# Designing an antibody Fv against a Bacteroidales nucleotidyltransferase domain

The target is a polymerase beta nucleotidyltransferase domain-containing protein from Bacteroidales, and the sequence used here may be just one domain of it. The site centres on a helix rich in acidic residues and extends onto nearby strands and loops.

Target sequence: MVGNTSTRLGLTSRHQEIIDRIFSQYPHVEEAIVFGSRAKGNHKPGSDIDIAIKGSALTREDICSLAGAFEESLLPFFVDLLAYSSISNPELKAHIDRVGITIYKQ

Starting Fv: VH: EVQLVESGGGLVQPGRSLRLSCTASGFTFSRAWMDWVRQAPGKGLEWVAEIRISSNIGHTEYAESVKGRFTISRDDSKSIVYLQMNSLRTEDTALYYCTRIDATGRGSPNHNALDVWGKGTTVTVSS VL: DIQMTQSPSSVSASVGDRVTITCRASQSIRDSLNWYQQKPGKAPKLLIYKASNLASGVPSRFSGSGSGTDFTLTISSLQPEDFASYFCQQNHSLRVTFGGGTKVEME

The two are predicted to dock like this:
């Protein structure tokens, strides 16, 4: 984990270790991209972390299981997950592409 | 106690609209995925729509048979899921169930399944 | 959409019988299959998730098996409360689909 990216997102090295461990258990996750207030650097303490997940082989089961894994984790904030390919709003997709910050890549 | 209570069903003419509501209690609604499943009289189960957690972007999926006509939405402040049904057809006649996806595993197995169902609300589309 | 073909559509059986219900997916869904029980006039109830795991409170006479495309629900010794309809549901695709159902009824 690299401190500048984690610090900007309000994440400690321990938080990043947890995130990496969870995503690494799901081989269909190719990339995870933080967006929303944390990516903009204007989040409130305890804000949710919004994560878009890329992977051509991601299934509904994978996304549901990932949500459960993050809810069971020791992270002190909620993780809001979505599959990038499922986003129907093209303006949101373009925004994620432009300002999103990758926190996990295979 | 986890509960889902559907309302808003009734008799409507083809081409008209109807909005179903599902009031949830006993769990953290804002963290749950919510679904509508329908069952025509004497028939099997047909999934209709799903809405995931309310972030700034809300995620919805629809069965092909209802896409473009039905809209699922949620109001987390009231713990309510809605199904707006437009351009109703006779084949939309069914008992409509509200149901929940259990995505959490805290204190119990993570099912990733439709684990809590309401009693349903009946929609009849007839001339 | 993933088609789920369930067979038989109905079965007549007696208390104590072994009942087997099959569900076949039109493409591999790995182990992402759930089974539900529905008694007349009631909402469905989760029985089995991820092909073979019993939901809380489900008796051990129920078992699920299979992966890929072919799945089986077995009731090892049918009890009076097991006369119901049974549905499989795939959890692989973003669009959920159910099998057509199997009605288990008293002979």
């Amino acid at each position: 984990m690299v401190g500048n990216t984690s610090t900007r997102l309000g994440l400690t090295s321990r938080h990043q270790e947890i995130i990496d461990r969870i995503f690494s258990q799901y081989p269909h996750v190719e990339e995870a991209i933080v967006f929303g207030s944390r990516a903009k650097g204007n989040h409130k303490p305890g804000s949710d972390i919004d994560i878009a997940i890329k992977g051509s082989a991601l299934t509904r089961e994978d996304i549901c299981s990932l949500a459960g894994a993050f809810e069971e984790s020791l992270l002190p904030f909620f993780v809001d997950l979505l599959a990038y390919s499922s986003i129907s709003n093209p303006e949101l997709k373009a925004h994620i592409d432009r300002v999103g910050i990758t926190i996990y890549k295979q | 106690e986890v509960q889902l209570v559907e309302s808003g069903g009734g008799l409507v003419q083809p081409g008209r609209s109807l909005r179903l509501s599902c009031t949830a209690s006993g769990f953290t609604f804002s963290r749950a995925w919510m679904d509508w499943v329908r069952q025509a009289p004497g028939k099997g189960l047909e999934w209709v729509a799903e809405i995931r957690i309310s972030s700034n972007i809300g995620h919805t999926e629809y069965a092909e048979s209802v896409k473009g006509r039905f809209t699922i939405s949620r109001d987390d402040s009231k713990s309510i899921v809605y199904l707006q049904m437009n351009s109703l057809r006779t084949e939309d006649t069914a008992l409509y169930y509200c149901t929940r996806i259990d995505a959490t595993g805290r204190g119990s197995p993570n099912h990733n399944a439709l684990d809590v169902w309401g009693k349903g609300t009946t929609v009849t589309v007839s001339s | 959409d993933i088609q789920m073909t369930q067979s038989p559509s109905s079965v007549s059986a007696s208390v104590g019988d072994r009942v087997t219900i099959t569900c076949r997916a039109s493409q591999s869904i790995r182990d992402s299959l759930n089974w539900y029980q529905q008694k007349p006039g009631k909402a469905p109830k989760l029985l089995i998730y991820k092909a073979s795991n019993l939901a809380s409170g489900v008796p051990s006479r129920f078992s699920g098996s299979g992966s890929g495309t072919d799945f089986t629900l077995t009731i090892s010794s049918l009890q009076p409360e097991d006369f119901a309809s049974y549905f499989c549901q795939q959890n692989h695709s973003l669009r959920v689909t159910f099998g057509g159902g199997t009605k288990v009824e008293m002979e």

All structures and effects described here are computed predictions, plausible but untested by experiment. Binder residues carry a VH or VL label, and unlabelled residues belong to the target. Numbering is sequential along each chain. Each mutant is built on and compared with the reference, meaning the best design so far.

## The light chain beside R60 and H28

Following VL V96L, in CDR-L3, the complex with the target is predicted to be less stable. The valine rests against R60, and so does the leucine, which is one carbon larger. The differences appear elsewhere: VL N91 loses its hydrogen bond to R60 and its backbone pairing with E61, while VH N112 loses its hydrogen bond to S65. The extra bulk probably nudges the loops out of position on the helix. The starting design remains the reference.

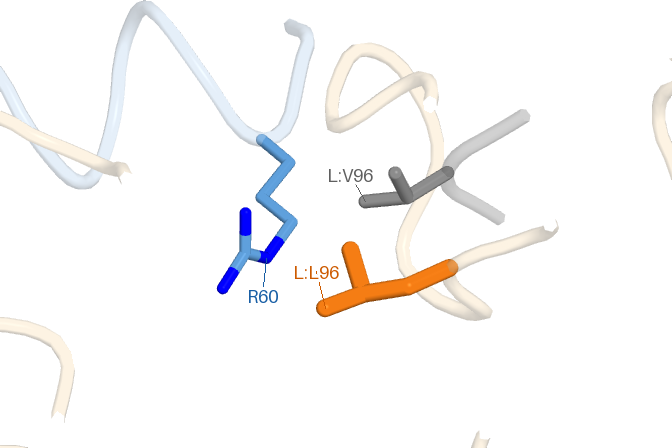
VL V96L beside target R60, with the old side chain in gray, the new one in orange and the target's residues in blue. Here and below, any dashes link polar atoms that lie close in one sampled model; a bond that most other predictions lack is treated as absent in the text.

For VH R106L with VL R30S/V96L, predicted affinity falls far below the reference. Beforehand, VH R106 in CDR-H3 only grazes E71 and E72, whereas VL R30 in CDR-L1 lies against H28, hydrogen bonds to it and forms a salt bridge with D62. The mutant cannot be placed reliably on the target, so its contacts are unknown. Serine lacks the reach and charge of arginine, and VL V96L is already unfavorable alone, but the blame cannot be divided among the swaps.

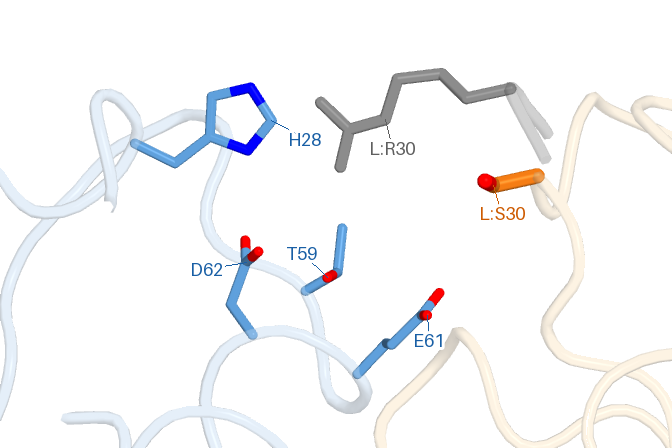
VL R30S with target H28, T59, E61 and D62.

## CDR-H1 between the helix and F78

The variant combining VH R31Y/W33Q with VL S93D is expected to bind far less tightly than the reference. In the reference, VH R31 forms salt bridges with E71 and D80 and leans on F78, VH W33 covers I63 and C64, and VL S93 in CDR-L3 just brushes R60. Again no dependable bound structure emerges. Removing a positive charge from an acidic patch and an aromatic ring from a nonpolar one could both be costly, though this mutant separates neither from the new aspartate. None of the swaps is kept.

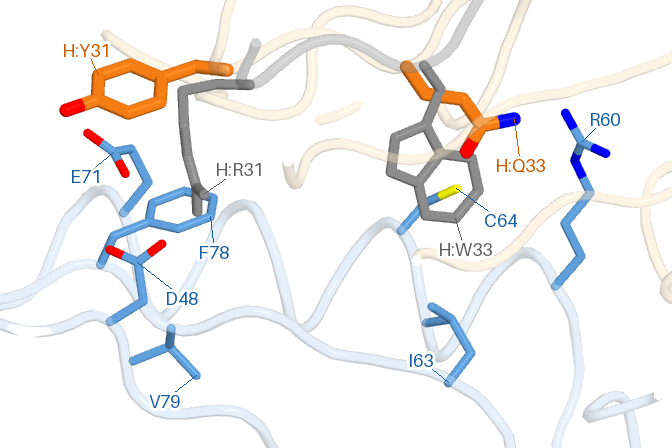
VH R31Y/W33Q with target residues including I63, C64, E71 and F78.

## CDR-H3 and CDR-L3 along the helix

Next comes VH A103M/N112G with VL N91S, and the predicted call is enhanced binding. VH A103 pairs through its backbone with G68, while the methionine instead lays its flexible, nonpolar side chain over C64 and A67. VH N112 hydrogen bonds to E61 and S65 and presses against E61 and C64, while the glycine reaches E61 through its backbone. Serine at VL 91 keeps hydrogen bonds to R60 and E61, though without the asparagine's backbone-to-backbone link to E61.

Around them, VH W33 picks up R60, VH I53 picks up F78, and VL L94 leaves R60. One reading is that smaller residues near E61 let the loops settle while methionine covers more of the helix. The swaps go forward together as the new reference.

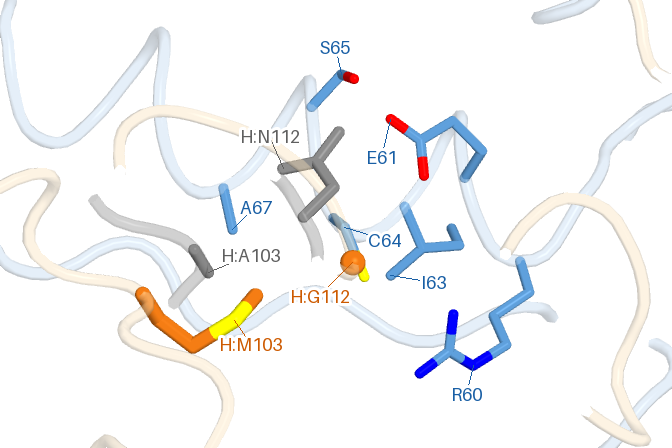
VH A103M/N112G with target R60, E61, I63, C64, S65 and A67.

VH N110Y, in CDR-H3, strengthens modelled binding. The asparagine skims E61, C64 and S65, and the tyrosine is similarly peripheral, skimming C64, S65 and G68. The backbone of VH G112 gains a hydrogen bond to R60, but contact is lost between VH W33 and R60, VH I57 and L92, and VH M103 and C64. These changes do not clearly explain the gain, although the ring may influence how the loop sits. This mutant becomes the reference.

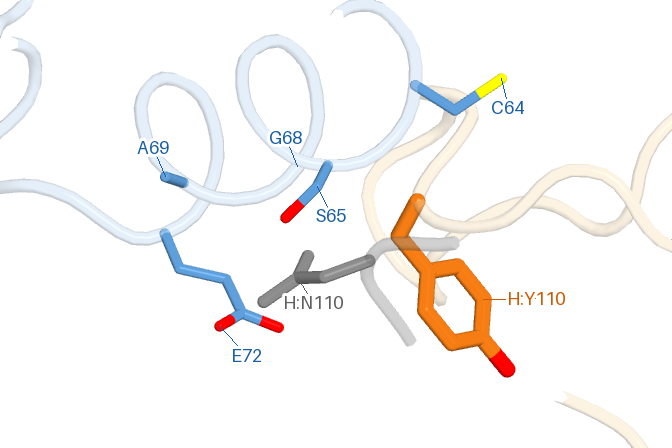
VH N110Y with target C64, S65, G68, A69 and E72.

With VH Y110R and VL R30Y/S32G in place, the computed complex is less stable. Arginine at VH 110 makes only glancing contact with C64. In CDR-L1, tyrosine at VL 30 keeps none of the arginine's hold on H28 and D62, and glycine at VL 32 gives up the serine's contact with E61. VH I57 does regain L92. The loosening of CDR-L1 is a likely cause, but removing the recently added tyrosine may also matter. The reference is unchanged.

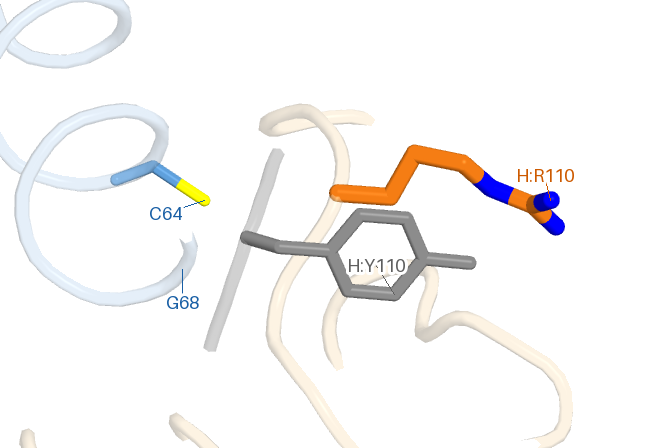
VH Y110R with target C64 and G68.

Predicted affinity for VH H111P declines from the reference, so the swap is set aside. The histidine sits at the fringe of E61 and C64, and proline touches these and S65 just as lightly. VH W33 recovers R60 and VH M103 recovers C64, yet the adjacent VH G112 loses its backbone hydrogen bond to E61. Proline restricts backbone geometry, and in this version of the loop the restriction seems to cost more than the added packing returns.

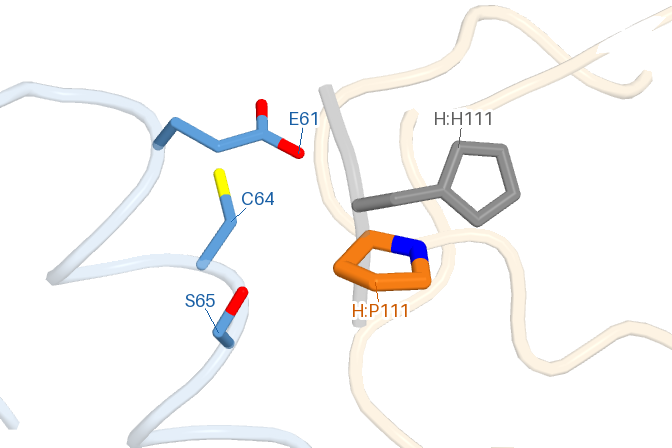
VH H111P with target E61, C64 and S65.

The VL S91R variant is predicted to bind much less tightly than the reference. The serine sits in CDR-L3 right against the helix, with a backbone hydrogen bond to R60 and a hydrogen bond to E61. Arginine might look like a natural partner for that glutamate, but the mutant yields no trustworthy binding arrangement. Since both asparagine and serine are accommodated here, the likely problem is room for such a long side chain. Serine stays.

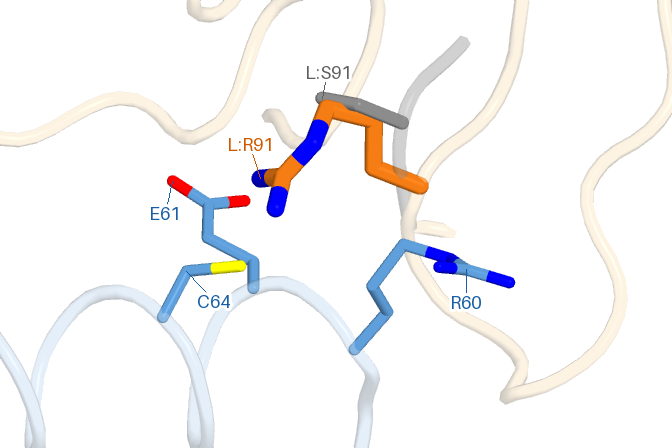
VL S91R with target R60, E61 and C64.

VH G112N restores the starting residue, and the prediction is sharply reduced binding. Glycine hydrogen bonds through its backbone to R60 and E61. Asparagine bonds to E61 and nestles against E61 and C64, but the link to R60 is gone. Glycine probably permits a close approach or a backbone shape that a side chain hinders. Because this reversal isolates the position, it suggests that VH N112G contributed to the earlier combined gain. Glycine is retained.

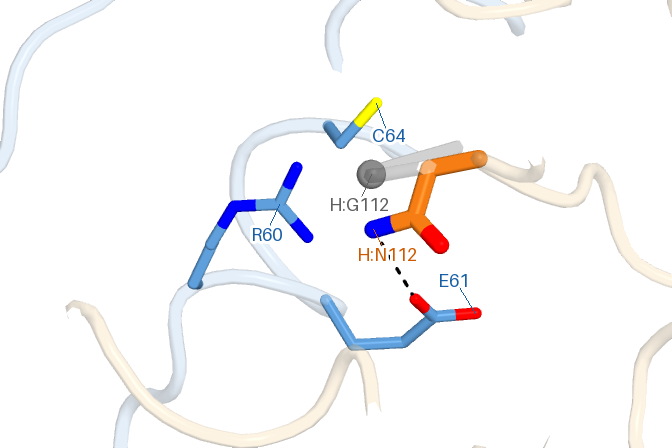
VH G112N with target R60, E61 and C64.

## The flanks at E71 and T59

After VH R31Y alone, the complex is expected to be less stable. Tyrosine preserves the contact that this CDR-H1 position makes with F78, but being neutral it cannot replace the salt bridge to E71. That points to charge as the useful feature of the arginine, which stays in the reference.

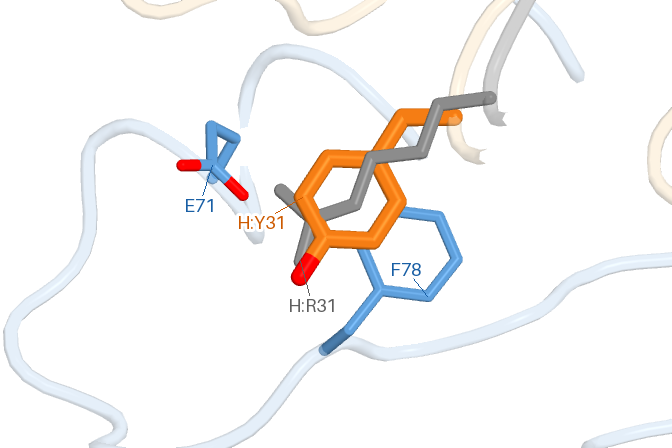
VH R31Y with target E71 and F78.

For VL H92Y, computed affinity drops steeply from the reference. Locally little changes, since either ring lies against T59 while the backbone pairs with that of R60. Farther away, VH S54 gains hydrogen bonding to D80 and VH H59 meets L82, while VH G112 and VL S91 lose their hydrogen bonds to E61. The larger ring may tip the Fv toward the target's strand at the expense of its grip on the helix. Histidine is kept.

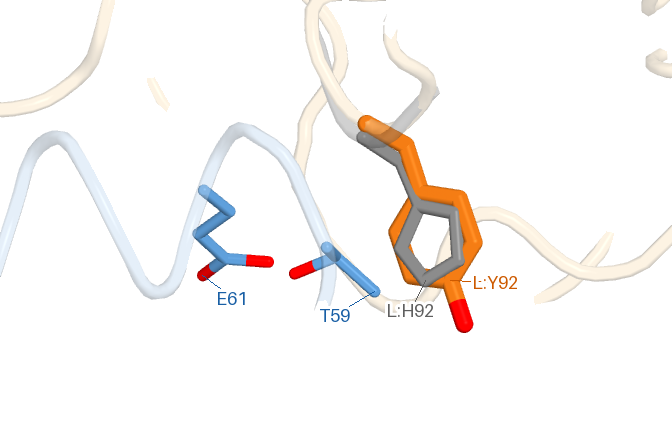
VL H92Y with target T59 and E61.

## CDR-H2 and neighboring loops around the strands

The VH I53R/D102N/H111P variant is modelled as binding more tightly than the reference. In CDR-H2, VH I53 touches F78 and D80; arginine keeps F78 and reaches D48 to form a salt bridge. VH 102 has no persistent target contact as either aspartate or asparagine, and proline at VH 111 now rests on S65.

VH G112 again loses its bond to E61, but this time VL S32 gains a hydrogen bond to that glutamate and VL S91 pairs with its backbone. VL D31 also comes near E61, an unfavorable meeting of like charges. The new salt bridge is an attractive explanation, especially as proline alone ranks worse, but no mutant isolates it. All three swaps enter the reference.

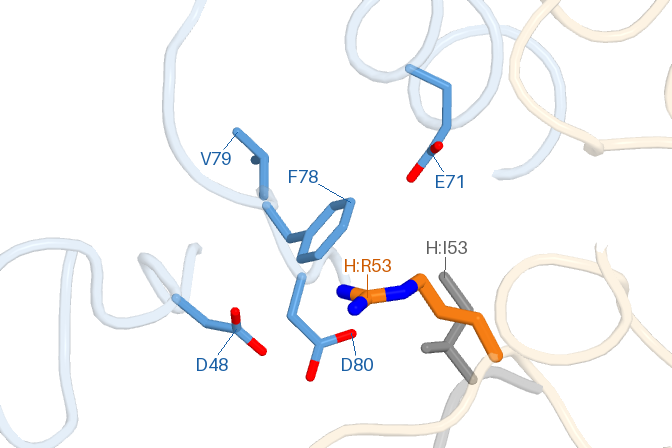
VH I53R, with the old binder laid onto the new pose, among target D48, E71, F78, V79 and D80.

VL L94F, in CDR-L3, leaves predicted binding about where it is. Leucine contacts S86, whereas phenylalanine spreads over T59, R60, I63, A83 and S86. VH R52 is no longer close to the like-charged R60, but VL S91 loses its backbone hydrogen bond to R60. The gains and the loss may cancel, so a broader footprint need not mean a better design. The reference keeps leucine.

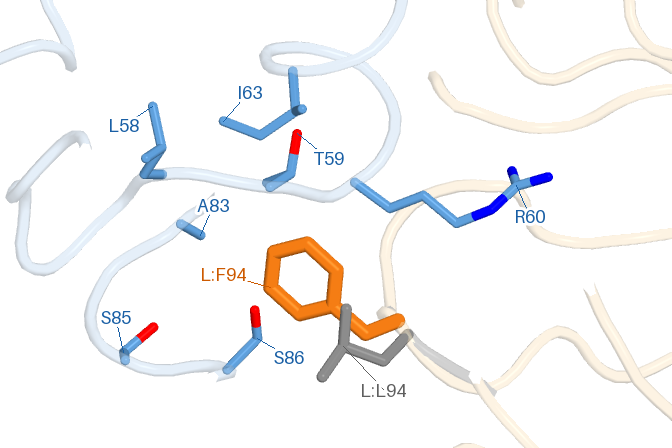
VL L94F with target residues including T59, R60, I63, A83 and S86.

For VH R52Y/I101T together with VL L94F, the predicted call is reduced binding. Tyrosine at VH 52 removes a positive charge near R60 and meets L81 and L82. Threonine at VH 101 hydrogen bonds to R60, where isoleucine only brushes R60 and C64, and VH P111 adds contact with E61. The phenylalanine covers the same patch as before, again with loss of the VL S91 backbone bond to R60.

Most of this looks favorable, so the contacts do not explain the result. As VL L94F alone is neutral, suspicion falls on the VH swaps or on the combination. None is carried forward.

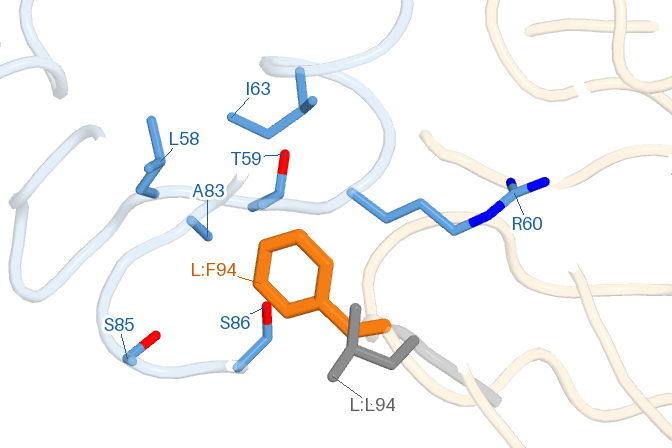
VL L94F in the combined mutant, with target residues including T59, R60, I63, A83 and S86.

Putting VH S55T/I57G and VL R30S into the binder greatly weakens expected binding. In the reference, VH S55 lies against D80, VH I57 covers F35 and L82, and VL R30 leans on H28 while hydrogen bonding to the backbone of A57. None of their replacements holds a lasting contact. VH R53 gains D80 and VL L94 gains R60, but VL S91 loses its backbone bond to R60. Releasing both edges of the interface at once probably accounts for the size of the drop, and the reference stands.

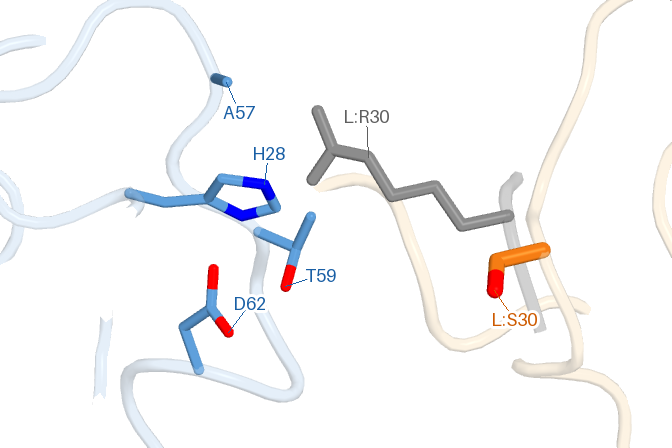
VL R30S with target H28, A57, T59 and D62.

Following VH I57F, the modelled complex is less stable. Isoleucine spans F35 and L82, while phenylalanine keeps F35 and trades L82 for L92. Both side chains are hydrophobic, so shape is the likely difference, with the smaller, branched one fitting better beside the strand. Isoleucine stays.

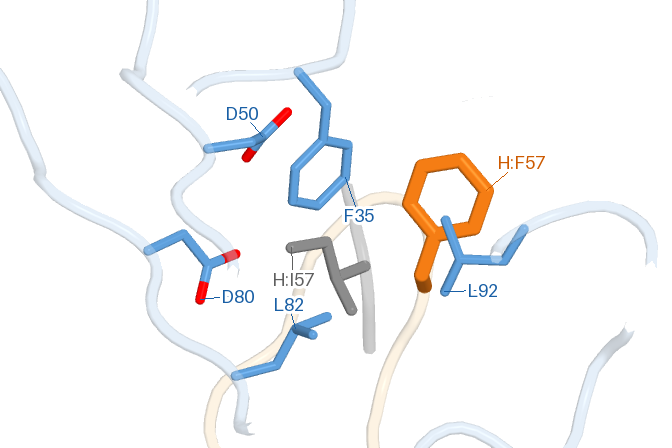
VH I57F with target F35, D50, D80, L82 and L92.

## The interface as a whole

The best design carries VH I53R/D102N/A103M/N110Y/H111P/N112G and VL N91S. It is predicted to bind far better than the starting Fv, and its interface is modelled with confidence.

Its sequence: VH: EVQLVESGGGLVQPGRSLRLSCTASGFTFSRAWMDWVRQAPGKGLEWVAEIRRSSNIGHTEYAESVKGRFTISRDDSKSIVYLQMNSLRTEDTALYYCTRINMTGRGSPYPGALDVWGKGTTVTVSS VL: DIQMTQSPSSVSASVGDRVTITCRASQSIRDSLNWYQQKPGKAPKLLIYKASNLASGVPSRFSGSGSGTDFTLTISSLQPEDFASYFCQQSHSLRVTFGGGTKVEME

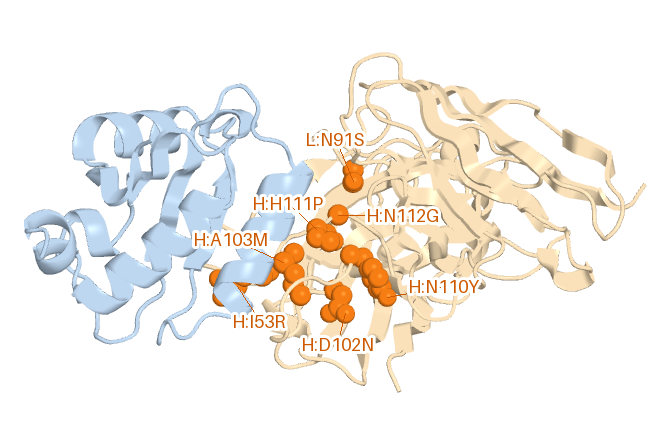
The whole final complex, with the target in pale blue, the binder in pale orange and side chains that differ from the start as orange spheres.

The predictions favor a binder that fits closely around R60 and E61. That means glycine at VH 112, a small polar serine at VL 91, histidine at VL 92 and compact valine at VL 96. Larger replacements at each of these positions rank worse, most of them by a wide margin. VH E50 supplies a salt bridge to R60, and VL S32 a hydrogen bond to E61.

Around that centre, the favored design sets arginines at VH 31 and VH 53 against E71 and D48, with both also touching F78. Nonpolar surface is covered by VH W33 at I63 and C64, VH M103 at A67 and VH I57 at F35 and L82, while VL R30 holds the edge at H28. The evidence for VH W33, VH R53, VH M103 and VL R30 comes only from combined swaps. Tyrosine is preferred to asparagine at VH 110 despite little direct contact, and proline at VH 111 appears in an improved design only alongside other swaps.

The predictions argue against crowding the helix near R60 and E61, removing the charge at VH 31, and trimming the side chains at both edges together. They also give no reward for extra packing in the mutants that gain it while losing hydrogen bonds at that centre and forming no new backbone link there.